User: The target is bacterial General stress protein 26.

Target sequence: MPETKTHEEAVQKISKMIKKSRIVMLTTFTEEGHLHARPMAMQDIEFDGDLWFFTGKSSPKVHQIEDQPRVNVAFSDPEHQNYVSLSGRASLVIDAQKNKQFWTPAFEAWFPEGLDDPELALLKIHVDGAEYWDAPSSTVAHVVGFVQAKLTGKPGDPGDHAKVEL

Starting binder: SRDELNKAFSELKEAARKRDKEEFERALENVRRAIRRDKDLSEEEKEEGQKRANFIRALFYSFQH

The predicted pose of the binder on its target:
């Protein structure tokens, strides 16, 4: 039986798994009620319970998350047999300071006016549940609600702090 | 050479700006080939170059959808 994982242990594990590739699949609901997914490229930043991606404000996924913010983020690395499924809520964030923090020249192809590009925005995903499969340990771990107590000191859901279930 | 790799990546970014999937994928393969054929790059540098190409490819499809 796998051990119950602490919230911090789960965050560190997930961060390492995703950091290797930084490419994930984001699934959103369409207006027609279907699930739609596309690759997303994360910046090389520490995962702390939130995921951040650049997006255009007029992108279809922005309309989709404004209508239904519930999303899934999936990561698959068959070479190392590492897999992650993240449940969360997406929101659009306009933040010039974070734009500057995350910006690299690679984004110039899509945002030719740079940090001043009127389409430039951030998609934030607040993760409230996670499952991962880590081949080196054969451990399956499930973590829920691992951001609330860290950010505000408020009580979270009694299950937020990661009793890991198979 | 470094100039050839910089030119290949610049052409890839230009193809991405046009948002033409077929042109982008052809430019991407040209980048990957330039990395593989480069005689001055270490194996670690070639691997990092391919990861950068993978990242740009993900951005292309991310911003289309």
């Amino acid at each position: 039986m796998p051990e119950t994982k602490t919230h911090e242990e789960a965050v560190q594990k997930i961060s390492k798994m995703i950091k290797k590739s930084r490419i994930v699949m984001l699934t959103t609901f369409t207006e027609e009620g279907h699930l739609h997914a596309r690759p997303m490229a994360m910046q090389d930043i520490e995962f702390d319970g939130d995921l951040w991606f650049f997006t255009g404000k007029s992108s279809p996924k922005v309309h989709q998350i404004e209508d239904q913010p519930r999303v899934n983020v999936a990561f698959s690395d068959p070479e190392h047999q590492n897999y992650v499924s993240l449940s969360g809520r997406a929101s659009l964030v306009i933040d010039a300071q974070k734009n500057k923090q995350f910006w690299t020249p690679a984004f110039e192809a899509w945002f030719p006016e740079g940090l001043d590009d009127p389409e430039l925005a951030l998609l934030k995903i607040h993760v409230d549940g996670a499952e991962y499969w880590d081949a080196p340990s054969s451990t399956v771990a499930h973590v829920v609600g691992f951001v609330q107590a860290k950010l505000t000191g408020k009580p979270g859901d009694p299950g937020d702090h990661a009793k890991v279930e198979l | 050479s470094r100039d050839e790799l910089n030119k290949a990546f610049s052409e890839l970014k230009e193809a991405a700006r046009k948002r033409d999937k077929e042109e982008f994928e052809r430019a991407l393969e040209n980048v990957r080939r330039a990395i593989r054929r480069d005689k001055d790059l270490s194996e670690e540098e070639k691997e990092e170059g391919q990861k950068r190409a993978n990242f740009i490819r993900a951005l292309f499809y991310s911003f289309q959808h």

Everything said here about structures and outcomes comes from computed predictions, which real binding may not match.

Following L59P, how does the binder compare with its parent, the starting design?

Model: It is predicted to bind worse. Binder L59, in helix 3, rests against the target's A41, F107 and W110, and with proline the model finds no reliable placement for the binder. Proline lacks leucine's reach and cannot donate a helical backbone hydrogen bond, so it probably disturbs both packing and helix. The parent stays.

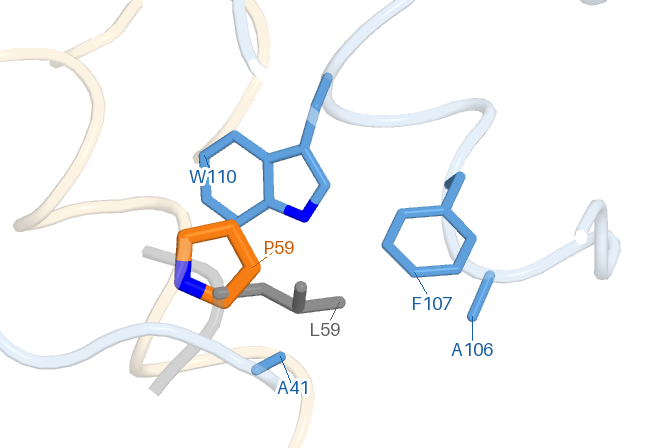
L59P beside target A41, A106, F107 and W110, with the old side chain gray, the new one orange and target residues blue. Each close-up shows one of several predicted models, with close polar atoms joined by dashes; a bond that most other predictions lack is treated as absent in the text.

User: Weaker or stronger: the binder with S62V?

Model: Weaker, by prediction. Binder S62, also in helix 3, touches target M40 while its backbone hydrogen-bonds to target K61. The valine design has no dependable docked position. A branched side chain may be too bulky where the helix passes so close to the target. The edit is dropped.

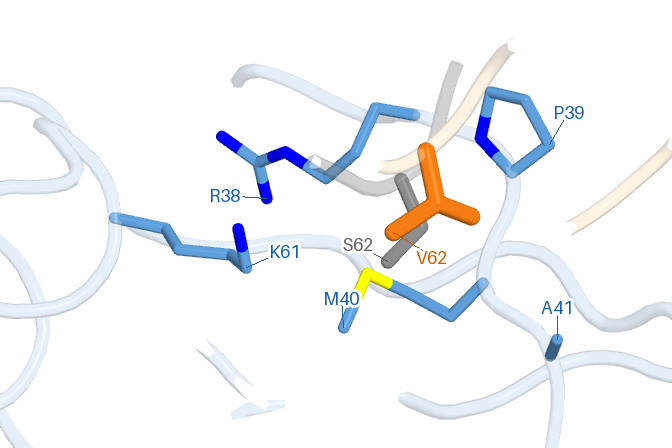
S62V with target R38, P39, M40, A41 and K61.

User: Does the R17E/L59F variant bind the target less well than the parent?

Model: Yes, less well in the model, which cannot place it with confidence. Binder R17, in helix 1, only grazes target E108 and A109, but reversing its charge could bring repulsion from E108. A rigid ring at binder position 59 could also fit poorly in leucine's space. Either edit might be responsible, and neither is kept.

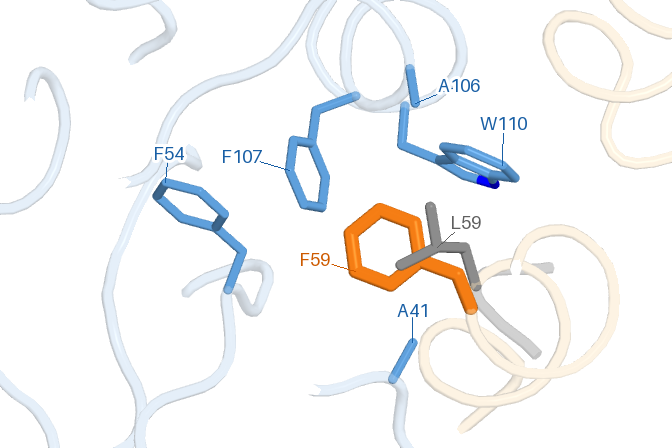
L59F, with the variant overlaid on the parent's pose, near target A41, F54, A106, F107 and W110.

User: Is E48R an upgrade?

Model: No, more of a predicted sidegrade. Binder position 48 lies in helix 3 but makes no lasting contact with the target as either glutamate or arginine, which probably explains why the charge reversal matters so little. The parent is unchanged.

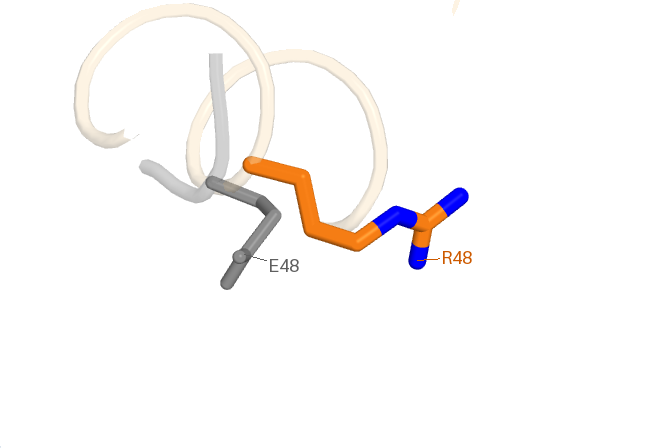
E48R, with no target residue near enough to draw.

User: Before I put F63Y on the order sheet, does it hurt binding?

Model: Yes, binding is expected to suffer. Binder F63, late in helix 3, nestles among target F54, T55, F107, W110 and F111. With tyrosine, no convincing complex emerges. The only addition is a hydroxyl, which suggests that this largely aromatic pocket lacks the room or a hydrogen-bond partner for it. F63 stays.

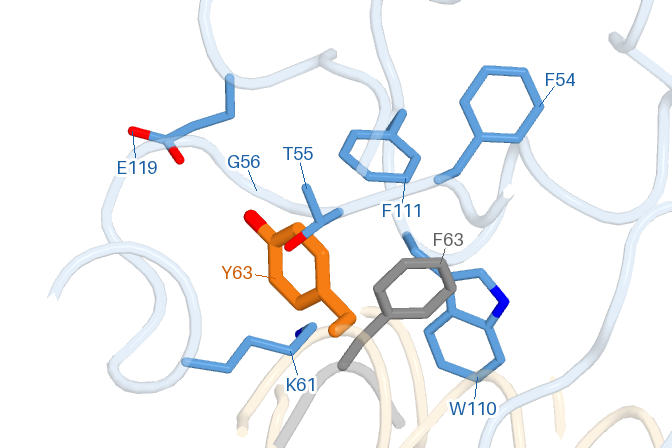
F63Y among target F54, T55, G56, K61, W110, F111 and E119.

User: How does the binder compare with the parent after H65W?

Model: It is predicted to bind comparably. Binder H65, the last residue, lies against target H36 and R38 and makes a backbone hydrogen bond to R38. Tryptophan keeps only the packing against R38.

Other contacts shift too. Binder I56 meets target W110, and binder A58 and S62 engage target A41, the serine by a hydrogen bond to its backbone. Meanwhile binder F60 leaves target W110, and binder F63 leaves target T55. Gains and losses seem to cancel, and the edit is not adopted.

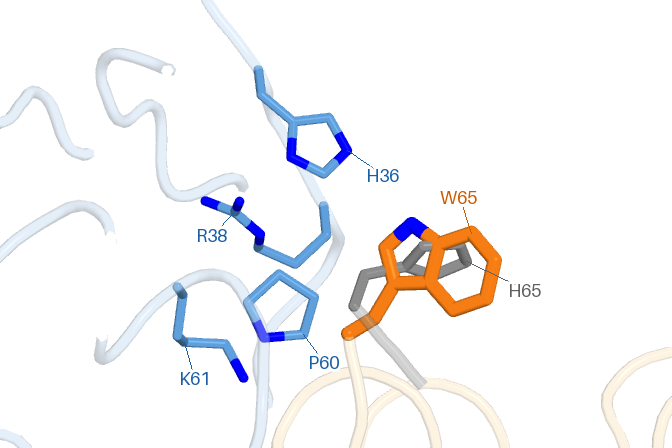
H65W near target H36, R38, P60 and K61.

User: Is the S62E/F63L binder weaker or stronger?

Model: Weaker in the prediction, with no well-defined binding position. Glutamate puts a long, charged side chain where serine meets target M40, and leucine removes the ring that fills the target's aromatic pocket. Both are plausible costs, but this design cannot separate them. Both are discarded.

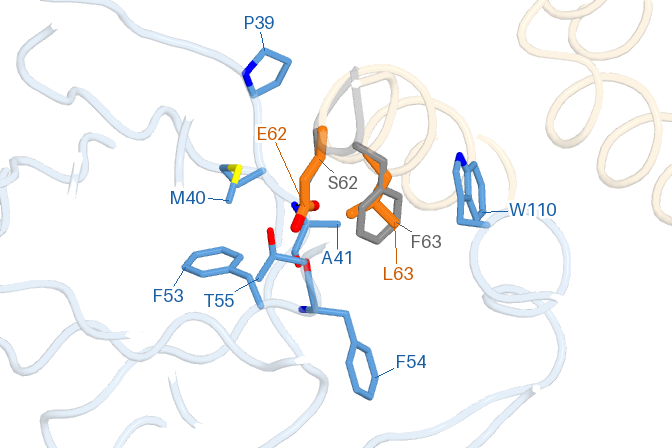
S62E/F63L with target P39, M40, A41, F53, F54, T55 and W110.

User: Does the K13L variant bind less well than the parent?

Model: No, it is predicted to bind better. Binder K13, in helix 1, only brushes target P105, A106 and A109, whereas leucine settles against A106. Binder R19, in the following loop, also gains a hydrogen bond to the backbone of target A109 and packs against target W110. A nonpolar side chain likely suits this alanine-bearing surface and helps seat helix 1. This design becomes the parent.

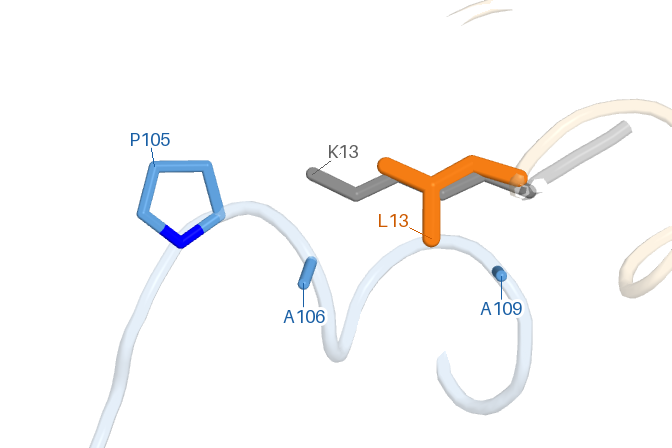
K13L facing target P105, A106 and A109.

User: Would N54S be an upgrade?

Model: No, the model makes it a sidegrade. Binder N54, in helix 3, just skims target I23, and serine does the same. Neither small polar side chain appears to contribute much at this edge of the interface, so N54 remains.

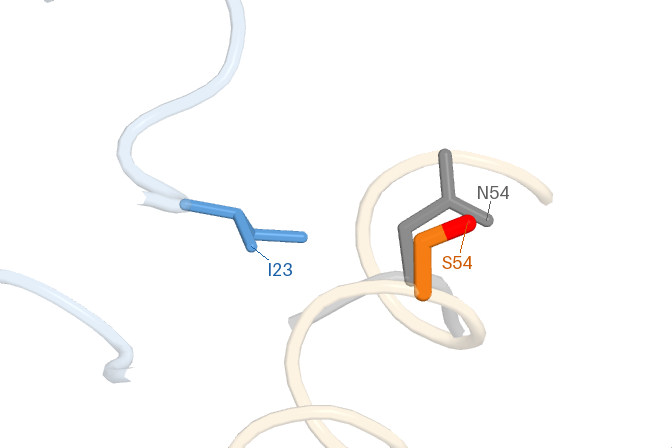
N54S next to target I23.

User: Before I order A16H/F60M, does it hurt binding?

Model: Yes, predicted binding suffers badly, and the binder can no longer be positioned reliably. Binder A16 in helix 1 and F60 in helix 3 both press against target W110. Histidine may crowd that ring, while methionine gives up an aromatic contact with it. How the loss divides between them is unknown, and neither goes forward.

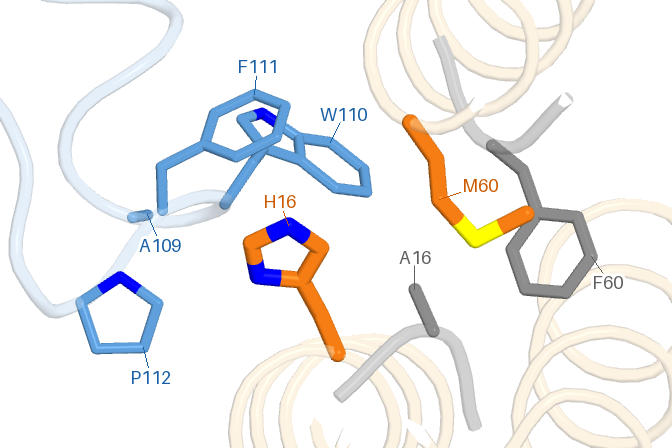
A16H/F60M around target A109, W110, F111 and P112.

User: Following F55Y/S62G, how does the binder compare with the parent?

Model: It is predicted to bind better. At binder position 55, in helix 3, tyrosine preserves phenylalanine's packing against target R22 and A41 and adds a hydrogen bond to the backbone of target M42. Glycine at binder position 62 gives up serine's contact with target M40 but retains the backbone hydrogen bond to target K61. The added polar anchor, the extra clearance or both could account for the gain. Both edits enter the new parent.

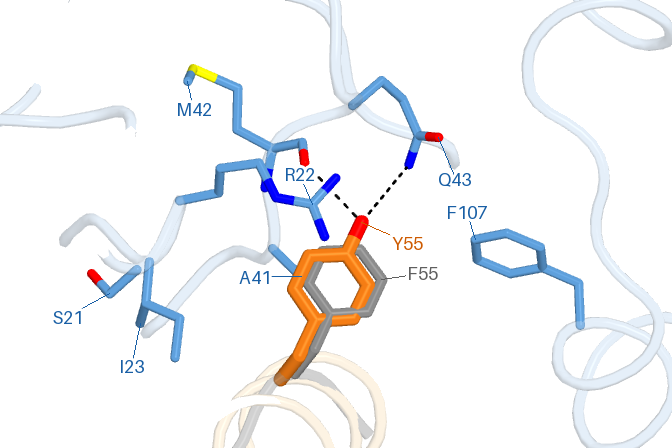
F55Y with target S21, R22, I23, A41, M42, Q43 and F107.

User: Weaker or stronger with Y55E?

Model: Weaker, according to the model. Glutamate forms a salt bridge with target R22, but sacrifices the ring's packing and the hydrogen bond to target M42. Binder A58 also loses target A41, and binder F63 loses target F54 and F107, though its backbone gains a hydrogen bond to target K61. The charge pair apparently cannot replace a ring that helps seat the helix. Y55 stays.

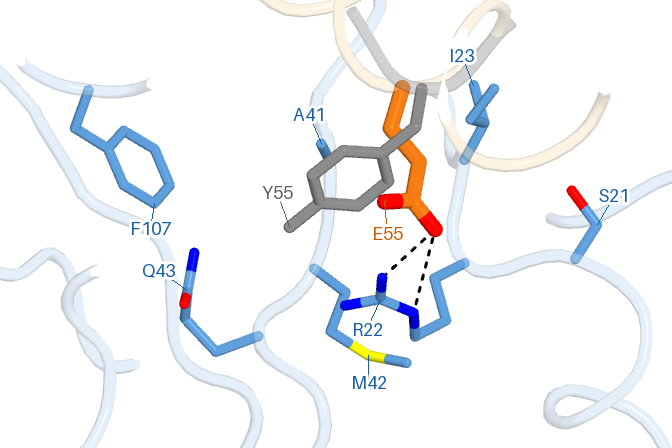
Y55E with target S21, R22, I23, A41, M42, Q43 and F107.

User: Does the A58S variant bind the target less well than the parent?

Model: Yes, it is expected to bind less well. In the parent, binder A58 in helix 3 fits against target I23 and A41, while serine touches only I23. A hydroxyl is probably a poor match for this small nonpolar patch, and serine also favors a helix less than alanine does. A58 is retained.

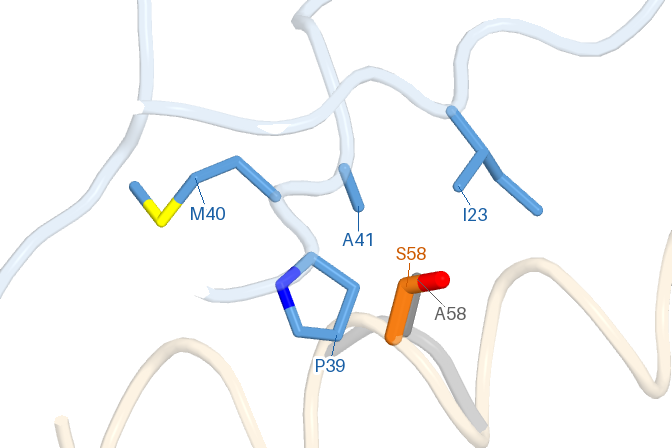
A58S beside target I23, P39, M40 and A41.

User: Is H65D an upgrade?

Model: Yes, a predicted upgrade. In the parent, binder H65 packs against target R38 and hydrogen-bonds to it through the backbone. Aspartate keeps the packing and trades that bond for a salt bridge with R38, a hydrogen bond to target H36 and a backbone-to-backbone hydrogen bond with target K61. Since tryptophan brought no gain here, this basic patch seems to reward negative charge over bulk. This design is now the parent.

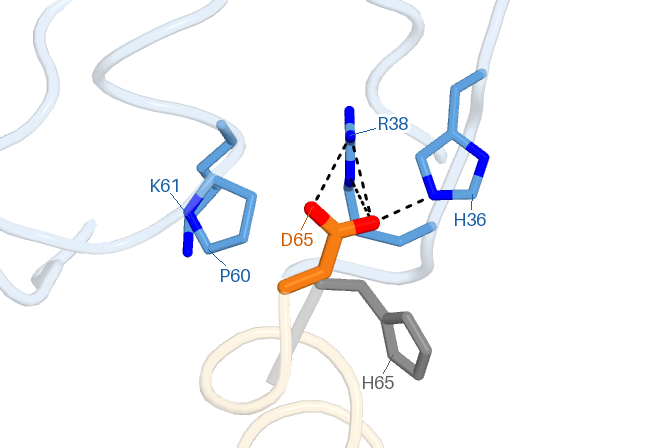
H65D near target H36, R38, P60 and K61.

User: Before G62A goes on the order sheet, does it hurt binding?

Model: Yes, modelled binding suffers. Alanine keeps glycine's backbone hydrogen bond to target K61 and adds contact with target M40. However, binder A58 loses target A41, and binder R19 loses its hold on target A109 and W110. Even a methyl group may nudge the binder away from the surface, which fits valine's earlier result. G62 stays.

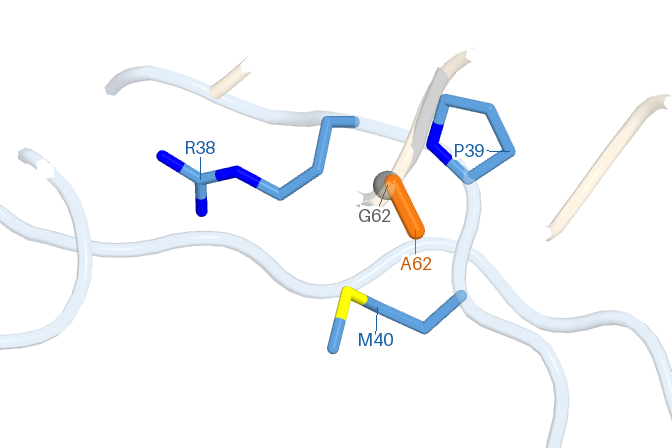
G62A alongside target R38, P39 and M40.

User: With L59M, how does the binder compare with the parent?

Model: Its predicted binding is comparable. Methionine maintains leucine's contacts with target F107 and W110 and exchanges target A41 for A106. A flexible, nonpolar side chain of similar size seems able to fill the space about equally well. With no clear gain, L59 remains.

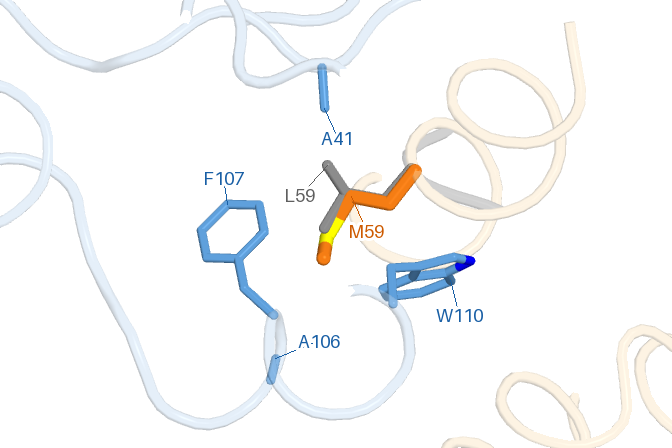
L59M among target A41, A106, F107 and W110.

User: Weaker or stronger: the binder with F63W?

Model: Weaker, by prediction. Tryptophan still touches target T55, W110 and F111, and gains target G56 and a backbone hydrogen bond to target K61, but it loses target F54 and F107. Binder D65 picks up packing with target H36, while binder A58 leaves target A41 and binder F60 leaves target W110. The larger ring seems to sit differently and displace its neighbors, so the parent keeps F63.

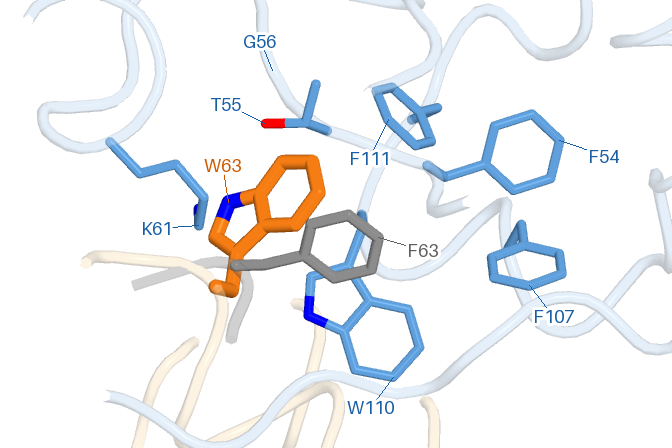
F63W among target F54, T55, G56, K61, F107, W110 and F111.

User: Does the K21E/L59M variant bind less well than the parent?

Model: No, about as well in the model. Binder position 21, in helix 2, has no sustained target contact as lysine or glutamate. Binder M59 again lies against target A106, F107 and W110. The outcome matches L59M alone, suggesting that K21E changes little. Neither edit is carried forward.

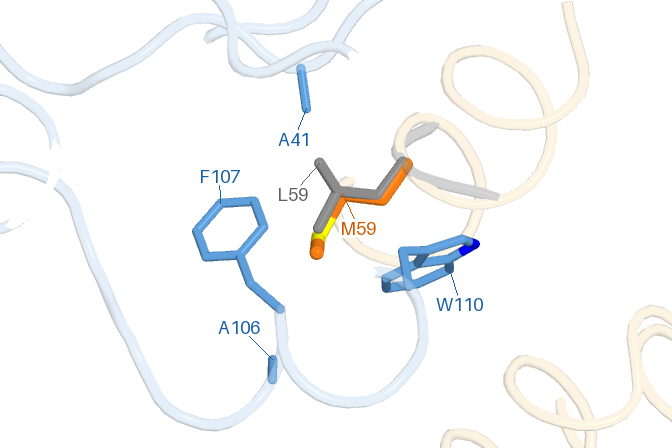
L59M in the K21E/L59M design, with target A41, A106, F107 and W110.

User: Which design is best overall, and what does this target want?

Model: The best carries K13L/F55Y/S62G/H65D. It is predicted to bind far better than the starting design, and its interface is modelled with confidence.

Final binder: SRDELNKAFSELLEAARKRDKEEFERALENVRRAIRRDKDLSEEEKEEGQKRANYIRALFYGFQD

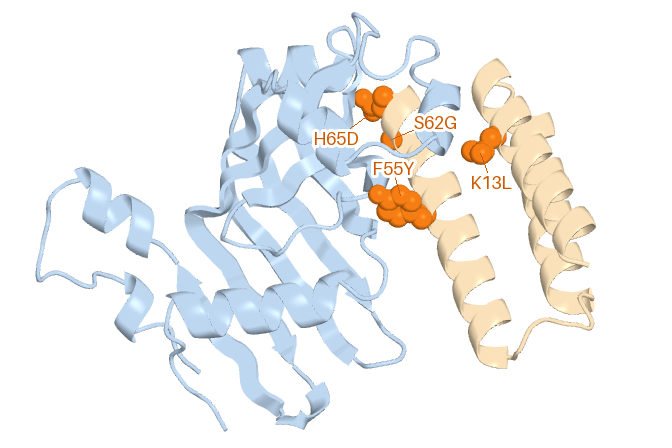
The final complex, with the target pale blue, the binder pale orange and side chains that differ from the start as orange spheres.

The predictions favor a closely fitted nonpolar core on binder helix 3. Binder position 63 prefers phenylalanine in the pocket of target F54, T55, F107, W110 and F111, and position 59 takes leucine or methionine. Binder A58 suits target I23 and A41, while glycine at binder position 62 appears to allow a close approach. Binder Y61, never edited, rests on target P39.

Target W110 is a hub, also contacted by binder L13, A16, R19 and F60, with nonpolar L13 covering target A106 as well. At the ends of the helix 3 contact, the model favors well-matched polar groups: binder Y55 packs against target R22 and hydrogen-bonds to the backbone of target M42, and binder D65 pairs with target R38 and H36.

The predictions argue against proline at binder position 59, larger rings at 63, added bulk at 62, serine at 58, trading the ring at 55 for a charge, and the paired edit A16H/F60M. The edits tried at binder positions 21, 48 and 54, which have little or no target contact, are expected to make little difference.